Interviewer: The target is the Tol-pal system-associated acyl-CoA thioesterase from Gammaproteobacteria.

Target sequence: MATDSPFIWTVRVYYEDTDCGGVVYHTAYLRFMERARTEWLRKYGFEQDSLLRDNILFAVHSLEVQYHRPARFNDLLEVSVEIDCKTPASLTFAQKIQHSEFDSLLCSARVKVVCLSADRFRPCKMPASINKEIFGEY

Starting minibinder: SKYSEEDRELVERYLKVIAKIAEEEFKPVFERYASVARRFMRGEASYEEVREAYKAVMRLAAENKYSEKYVSFVSALERLSDLLDRLERAAANQ

Here is the predicted structure of the unmutated complex.
Amino acid sequence: MATDSPFIWTVRVYYEDTDCGGVVYHTAYLRFMERARTEWLRKYGFEQDSLLRDNILFAVHSLEVQYHRPARFNDLLEVSVEIDCKTPASLTFAQKIQHSEFDSLLCSARVKVVCLSADRFRPCKMPASINKEIFGEY
Amino acid sequence: SKYSEEDRELVERYLKVIAKIAEEEFKPVFERYASVARRFMRGEASYEEVREAYKAVMRLAAENKYSEKYVSFVSALERLSDLLDRLERAAANQ
């Protein structure tokens, strides 16, 4: 029983997320995915403010995105978060954005984030607590 | 002072991180926001001044740019704005 359902964060599209034609901006998908990763981390008890107080910052290193179909104003979206791989200083997320009603894939991405020391802005190992709470529970 | 040392340090860390990730076109307007935010934490600026400075950065950021740095900048700025809002509300309930 090692297989889990991915973490899902639900987002409603508002007009501020869309262009004048009611179609979601490409950067809005990136923002939805970033919110989902933030809430995924919060689920395990790790808040960005607390991590930053402890001199830990996660920063996006690279991103691969495919835009399959547009989302529109007032759509309800499901944003998934899965870990594709990790190193001592990085996490690579696999994320999808699907329409909740029609179950259609709108956007997919691989996002590599790097753990940095906030004061020096240099790669550092993730805290032992993150490794324990998120990865050691299996 | 009105805010704890821990909160002042957190705000300063946010400001330094955001300054580090800001693209050149955002740096002047962000530095004006940073100045107001620092004054706010010292009791030398109102929260309304903070909100107006925030709006100025966000107006410039309203141009959509497809980069991870833009998303990270806006996300970090939104988190700092939320922190300052929560600090203001907590102080008002004293």
């Amino acid at each position: 029983m090692a297989t889990d359902s991915p973490f899902i964060w639900t987002v409603r599209v508002y007009y501020e997320d869309t262009d004048c034609g009611g179609v979601v901006y490409h950067t809005a998908y990136l923002r939805f995915m970033e919110r989902a990763r933030t809430e995924w981390l919060r689920k395990y008890g790790f808040e960005q403010d607390s991590l930053l107080r402890d001199n830990i910052l996660f920063a996006v290193h690279s991103l691969e995105v495919q835009y399959h179909r547009p989302a529109r104003f007032n759509d309800l979206l499901e944003v998934s978060v899965e870990i594709d791989c990790k190193t001592p200083a990085s996490l690579t997320f696999a994320q999808k954005i699907q329409h909740s009603e029609f179950d259609s894939l709108l956007c997919s991405a691989r996002v590599k984030v790097v753990c940095l020391s906030a004061d020096r802005f240099r790669p550092c190992k993730m805290p032992a607590s993150i490794n324990k709470e998120i990865f050691g529970e299996y | 002072s009105k805010y704890s040392e821990e909160d002042r340090e957190l705000v300063e860390r946010y400001l330094k991180v955001i300054a580090k990730i800001a693209e050149e076109e955002f740096k002047p307007v962000f530095e004006r926001y940073a100045s107001v935010a620092r004054r706010f934490m010292r009791g030398e600026a109102s929260y309304e001044e903070v909100r107006e400075a925030y709006k100025a950065v966000m107006r410039l950021a309203a141009e959509n740019k497809y980069s991870e740095k833009y998303v990270s900048f806006v996300s970090a700025l939104e988190r700092l704005s939320d922190l300052l809002d929560r600090l203001e509300r907590a102080a008002a309930n004293q």

Designer: Every structure and outcome here is a computed prediction, with no experiment behind it.

Interviewer: The first variant makes two binder substitutions, R13H and E68Y. R13 hydrogen-bonds to the backbone of target L52 and R53, while E68 grazes target L63. What happens?

Designer: The modelled interface deteriorates sharply, and the binder has no reliable placement. Histidine may be too short to reach that backbone, but the tyrosine could also be responsible.

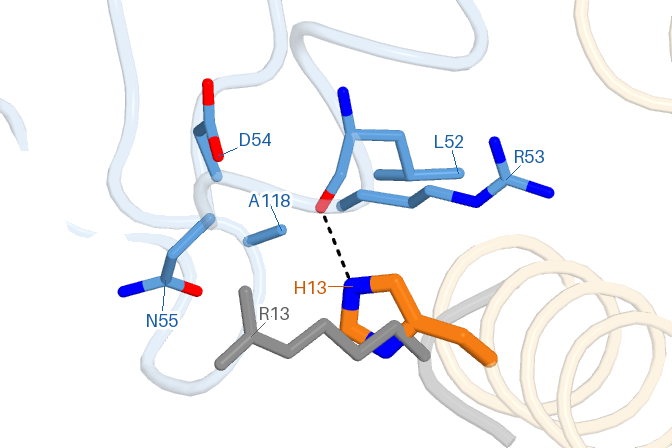
R13H beside target L52, R53 and N55, with the old side chain in gray, the new one in orange and target residues in blue. Only one of the repeated predictions is pictured each time, with dashes for its possible hydrogen bonds; the text goes by what most predictions agree on, which may be fewer bonds.

Interviewer: What about L10V alone? This helix 1 leucine rests against target D49, L52 and R53.

Designer: Again there is a severe deterioration, with no dependable pose. Valine is shorter and less suited to a helix, so it probably cannot maintain leucine's packing.

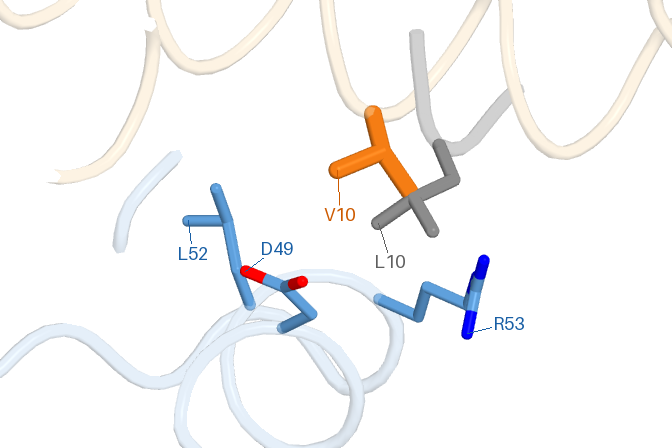
L10V with target D49, L52 and R53.

Interviewer: Next come S35E, K55R and S72A. Neither S35 nor K55 holds a steady contact, and S72, on helix 4, brushes target V60.

Designer: The modelled interface improves greatly, and this becomes the working design. The pose shifts: A72 packs against V60, and binder R55 and R51 form salt bridges with target E16. Binder Y54 hydrogen-bonds to target R31 and binder A62 meets target Y25, though binder S75 loses its hydrogen bond to target E34. E35 makes no lasting contact. Alanine plausibly suits the nonpolar V60 better than serine, but the credit belongs to the three substitutions together.

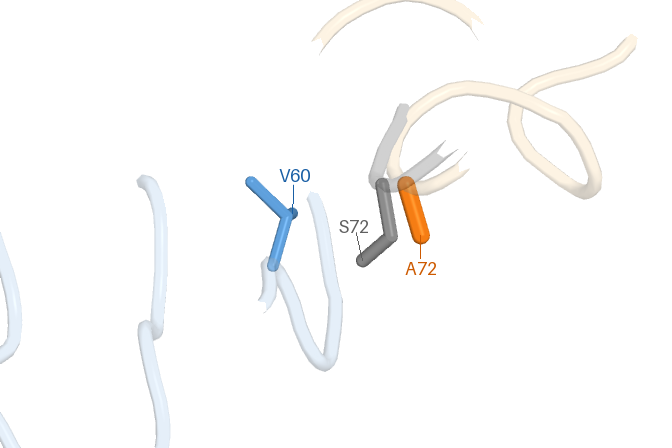
S72A beside target V60, with the old binder overlaid on the new pose.

Interviewer: On that background, how do E68Y and Y70F fare? E68 now lies against target L63, and Y70 against target T27.

Designer: They bring a large deterioration. Y68 contacts target H61 instead, while F70 keeps T27 and adds target L30. The contacts offer no clear explanation, although E68Y has now appeared in two setbacks.

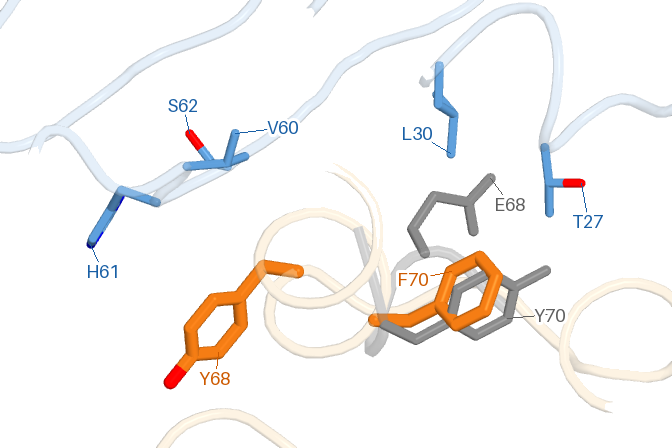
E68Y and Y70F near target T27, L30 and H61, with the old binder overlaid on the new pose.

Interviewer: And E6K with S75I? E6 only skims target R53, and S75 sits against target E34.

Designer: The modelled interface deteriorates badly. Both new residues keep those neighbours, but helix 3 loses its links to target E16 and R31. A bulkier residue at 75 may displace the binder, or lysine may be unwelcome near R53.

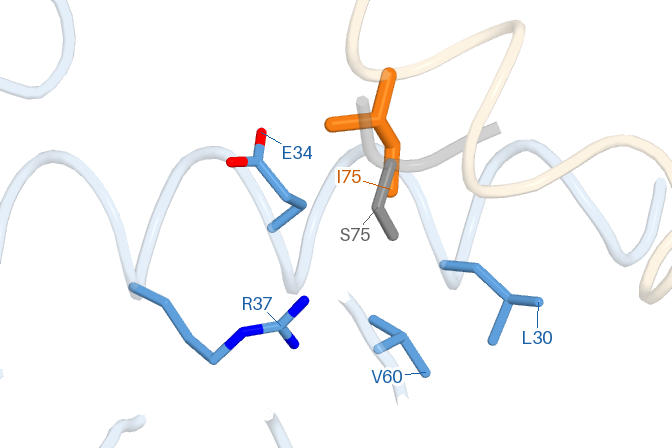
S75I among target L30, E34, R37 and V60.

Interviewer: Suppose S75V is paired with A62G, at the alanine touching target Y25.

Designer: That also causes a steep deterioration. V75 still meets target E34, but G62 lets go of Y25, and binder Y54 and A72 lose their contacts with target R31 and V60. Both branched replacements at 75 accompany losses, suggesting limited room, though neither is tested alone.

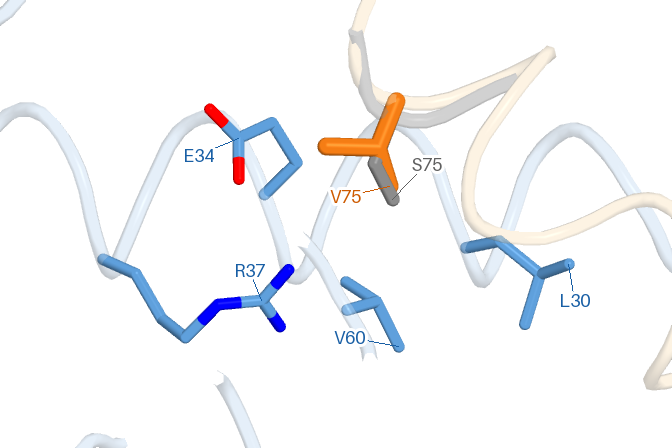
S75V among target L30, E34, R37 and V60.

Interviewer: Now R55Q and R79G. R55 pairs with target E16. R79 forms a salt bridge with target E34 and hydrogen-bonds to target Q48 and the F58 backbone.

Designer: The modelled interface deteriorates heavily. Q55 has no stable partner, G79 hardly reaches Q48, and the binder shifts, losing more helix 3 contacts. Removing R79's polar network is a likely cause, although both arginines go at once.

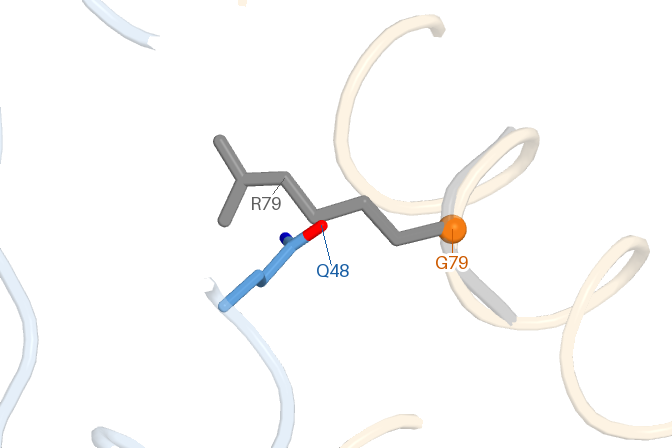
R79G near target Q48, with the old binder overlaid on the new pose.

Interviewer: What does E68V do by itself, replacing the glutamate against target L63?

Designer: It produces a major deterioration. V68 makes no steady contact, and helix 3 again loses its links to target E16 and R31. A nonpolar side chain might seem a natural match for leucine, but glutamate's reach, polarity or helix preference may matter more. That also fits both tyrosine variants.

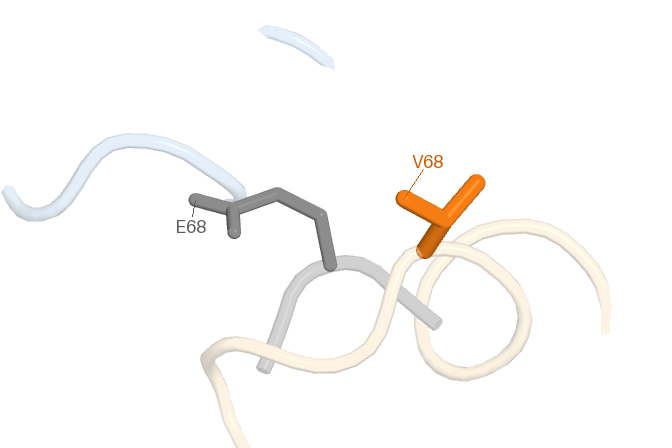
E68V, with the old binder overlaid on the new pose and no target residue close enough to draw.

Interviewer: Then there is S67V, at a helix 4 serine with no consistent target contact.

Designer: The modelled interface improves, so V67 joins the working design. It packs against target T27 and L30, probably covering nonpolar surface that serine leaves unused. Binder R55 loses its salt bridge to target E16, so that pairing appears dispensable.

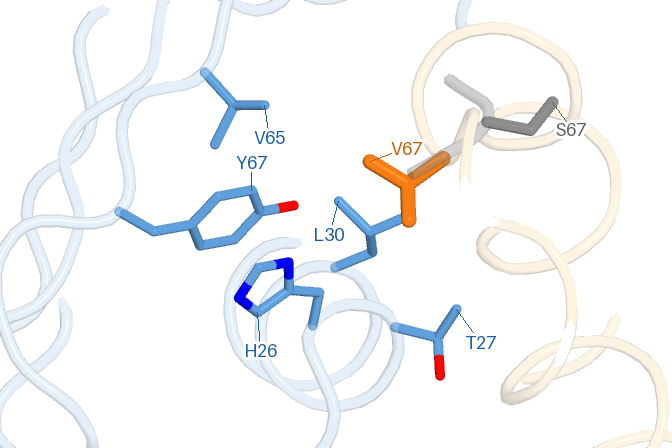
S67V near target H26, T27, L30 and V65.

Interviewer: How about I21L and Y66D? I21 leans on target F121, while Y66, in a loop, has no steady contact at this point.

Designer: Together they give an improvement, and both are carried forward. L21 keeps F121, binder V17 gains target A118, and D66 has no steady partner. Leucine may seat helix 1 better, or aspartate may stabilise the start of helix 4, but their effects cannot be separated.

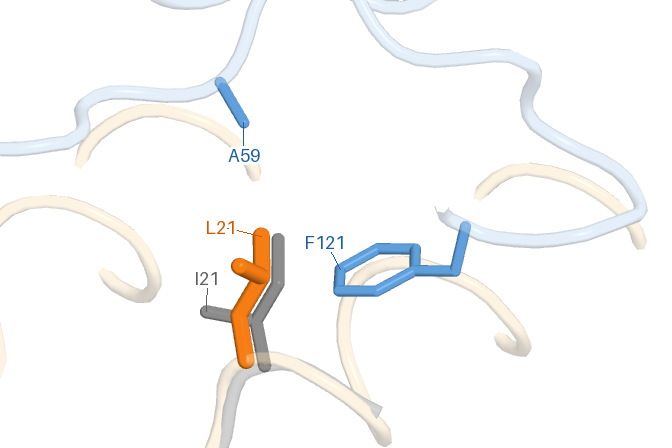
I21L beside target A59 and F121.

Interviewer: Take R13Y with K65I. R13 still hydrogen-bonds to the backbone of target L52 and R53, and K65 lightly touches target H26.

Designer: Here the modelled interface deteriorates. Y13 packs against target L52 and A118 and hydrogen-bonds to target N55 and the D119 backbone, but arginine's original bonds vanish, as does binder V17's contact with A118. I65 finds no steady partner. As with histidine, a ring may be a poor substitute for arginine here, though both variants carry a second change.

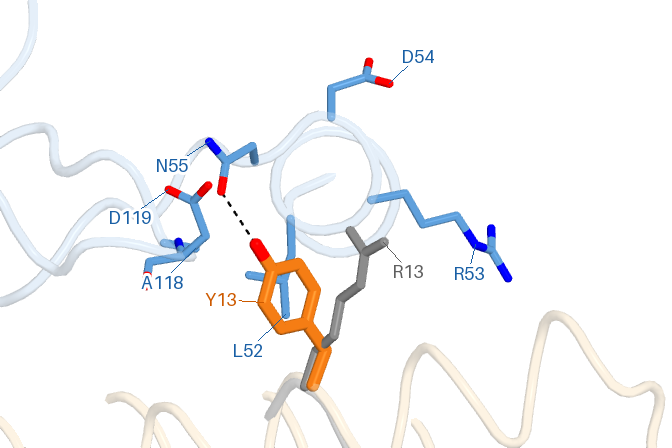
R13Y with target L52, R53, N55, A118 and D119.

Interviewer: What follows from D7E, A61G and R79K? D7 forms a salt bridge with target R53, A61 grazes target T27, and R79 has its network with target E34, Q48 and F58.

Designer: A deterioration. E7 loses R53, and G61 still only grazes T27. K79 keeps the packing and the F58 backbone bond, but not the E34 salt bridge or the Q48 hydrogen bond. Both charges are preserved, so side-chain geometry probably matters, although glycine could also loosen helix 3.

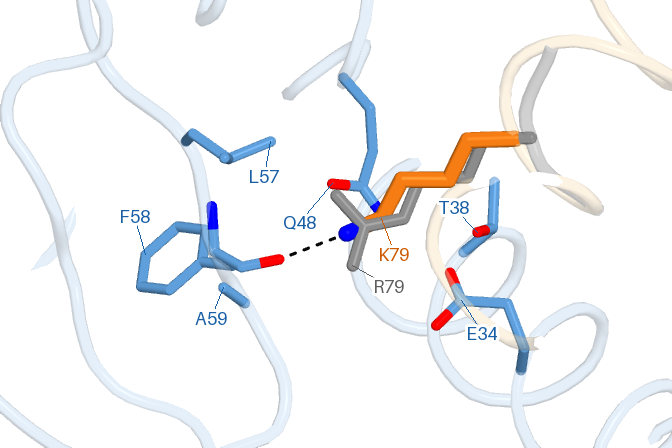
R79K among target E34, T38, Q48 and F58.

Interviewer: And A72Y, at the alanine against target V60?

Designer: The modelled interface deteriorates drastically, leaving no trustworthy pose. Helix 4 probably lies too close to that target strand to admit a ring.

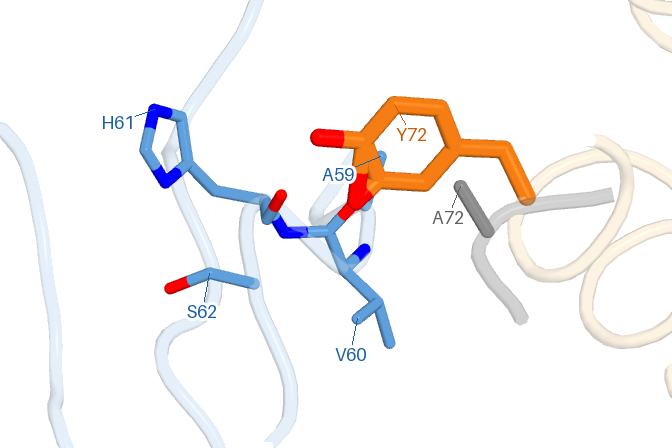
A72Y beside target A59, V60, H61 and S62.

Interviewer: Consider L10R with E78L. L10 packs against target D49, L52 and R53, while E78 forms salt bridges with target R31 and R35.

Designer: The result is a large deterioration. R10 pairs with D49 but brings positive charge close to R53, and binder D7 and Y14 lose their bonds to R53 and D49. L78 retains packing without the salt bridges. Given the L10V result, losing leucine's fit at 10 is a plausible cause.

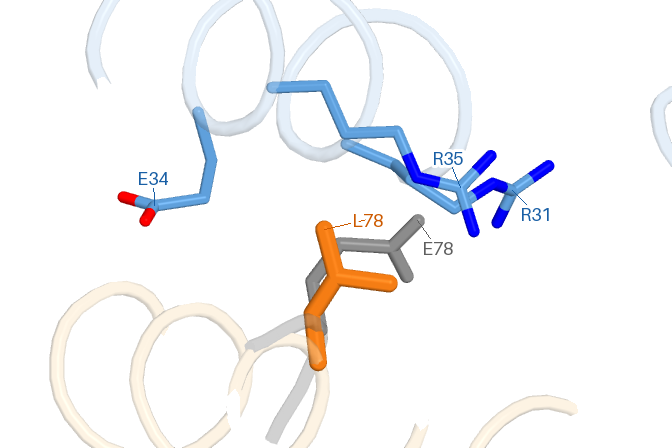
E78L with target R31, E34 and R35.

Interviewer: What if E78S is combined with E6Q, at the glutamate skimming target R53?

Designer: The modelled interface is essentially unchanged, and the working design stays as it is. Q6 still skims R53, and S78 only packs against target R31. Binder D82 picks up a salt bridge with target R35, perhaps compensating. E78's salt bridges thus look replaceable, which points further toward L10R in the previous variant.

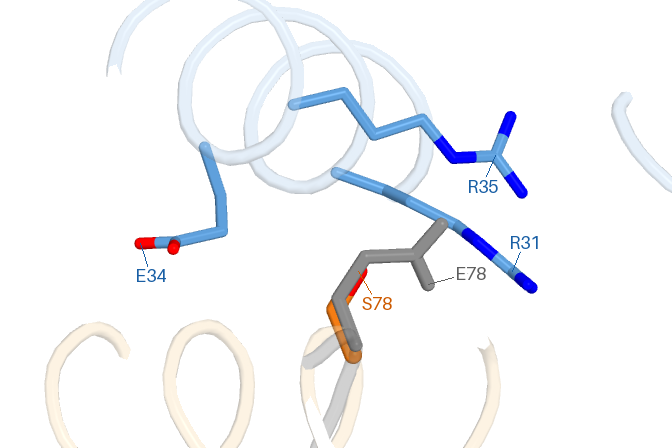
E78S with target R31, E34 and R35.

Interviewer: Next are R55N, A61Y and L83H. The old residues make only glancing contact with target E16, T27 and D49, respectively.

Designer: The modelled interface deteriorates substantially. Y61 packs against T27 and H83 hydrogen-bonds to D49, but N55 has no steady contact, and binder R51, Y54 and Y70 lose target E16, R31 and T27. The tyrosine may crowd helix 3 out of position, though no substitution is isolated.

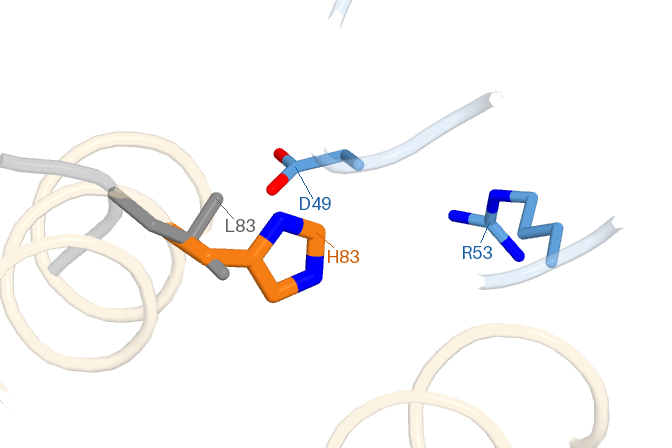
L83H near target D49 and R53.

Interviewer: And A61I with V71A? A61 grazes target T27, and V71 nestles against target L30, V60 and L63.

Designer: The modelled interface holds about level, so neither is kept. I61 packs against T27, while A71 retains only L63. Binder V67 trades L30 for T27, and binder Y70 loses T27. Gains and losses may simply cancel.

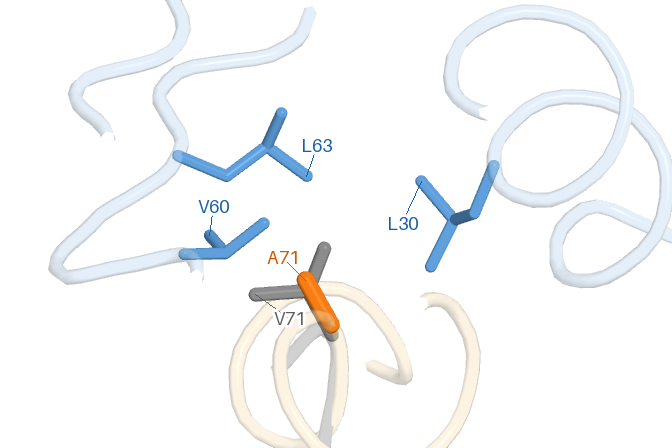
V71A with target L30, V60 and L63.

Interviewer: Which design comes out best overall?

Designer: The one carrying S35E, K55R, S72A, S67V, I21L and Y66D. Its modelled interface is greatly improved over the start and is predicted with confidence.

Final sequence: SKYSEEDRELVERYLKVIAKLAEEEFKPVFERYAEVARRFMRGEASYEEVREAYRAVMRLAAENKDVEKYVAFVSALERLSDLLDRLERAAANQ

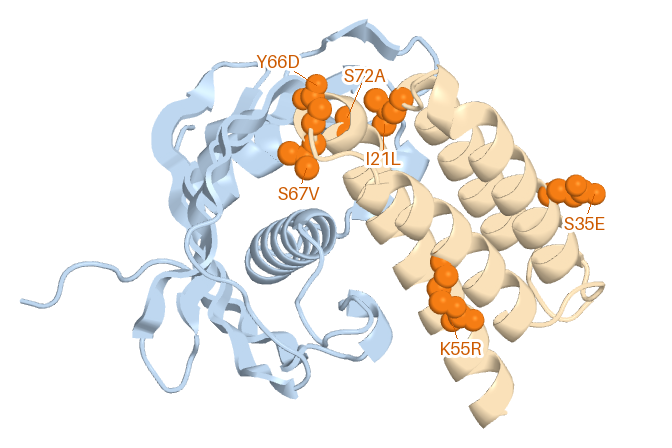
The whole final complex, with the target in pale blue, the binder in pale orange and side chains that differ from the start as orange spheres.

Interviewer: So what does this target want from a binder?

Designer: The predictions favor closely fitted nonpolar side chains with well-placed polar ones around them. On binder helix 1, that means leucine at 10 against target D49, L52 and R53, and nonpolar residues at 17 and 21 toward target L57, A118 and F121. Binder D7 pairs with target R53, R13 bonds to the nearby target backbone, and Y14 bonds to target D49.

On helix 4, they favor valine at 67 against target L30, alanine at 72 against target V60, glutamate at 68 by target L63, probably a small residue at 75, and arginine at 79 for target E34, Q48 and F58. Helix 3 contributes R51, Y54 and A62, facing target E16, R31 and Y25. Binder positions 71 and 78 seem more forgiving, at least in the combinations tried.

The clearest things to avoid are valine at 10 or 68 and a large ring at 72. Combined substitutions also caution against branching at 75 and replacing R13 or R79. New contacts often fail to improve the predicted interface when established ones are lost along the way.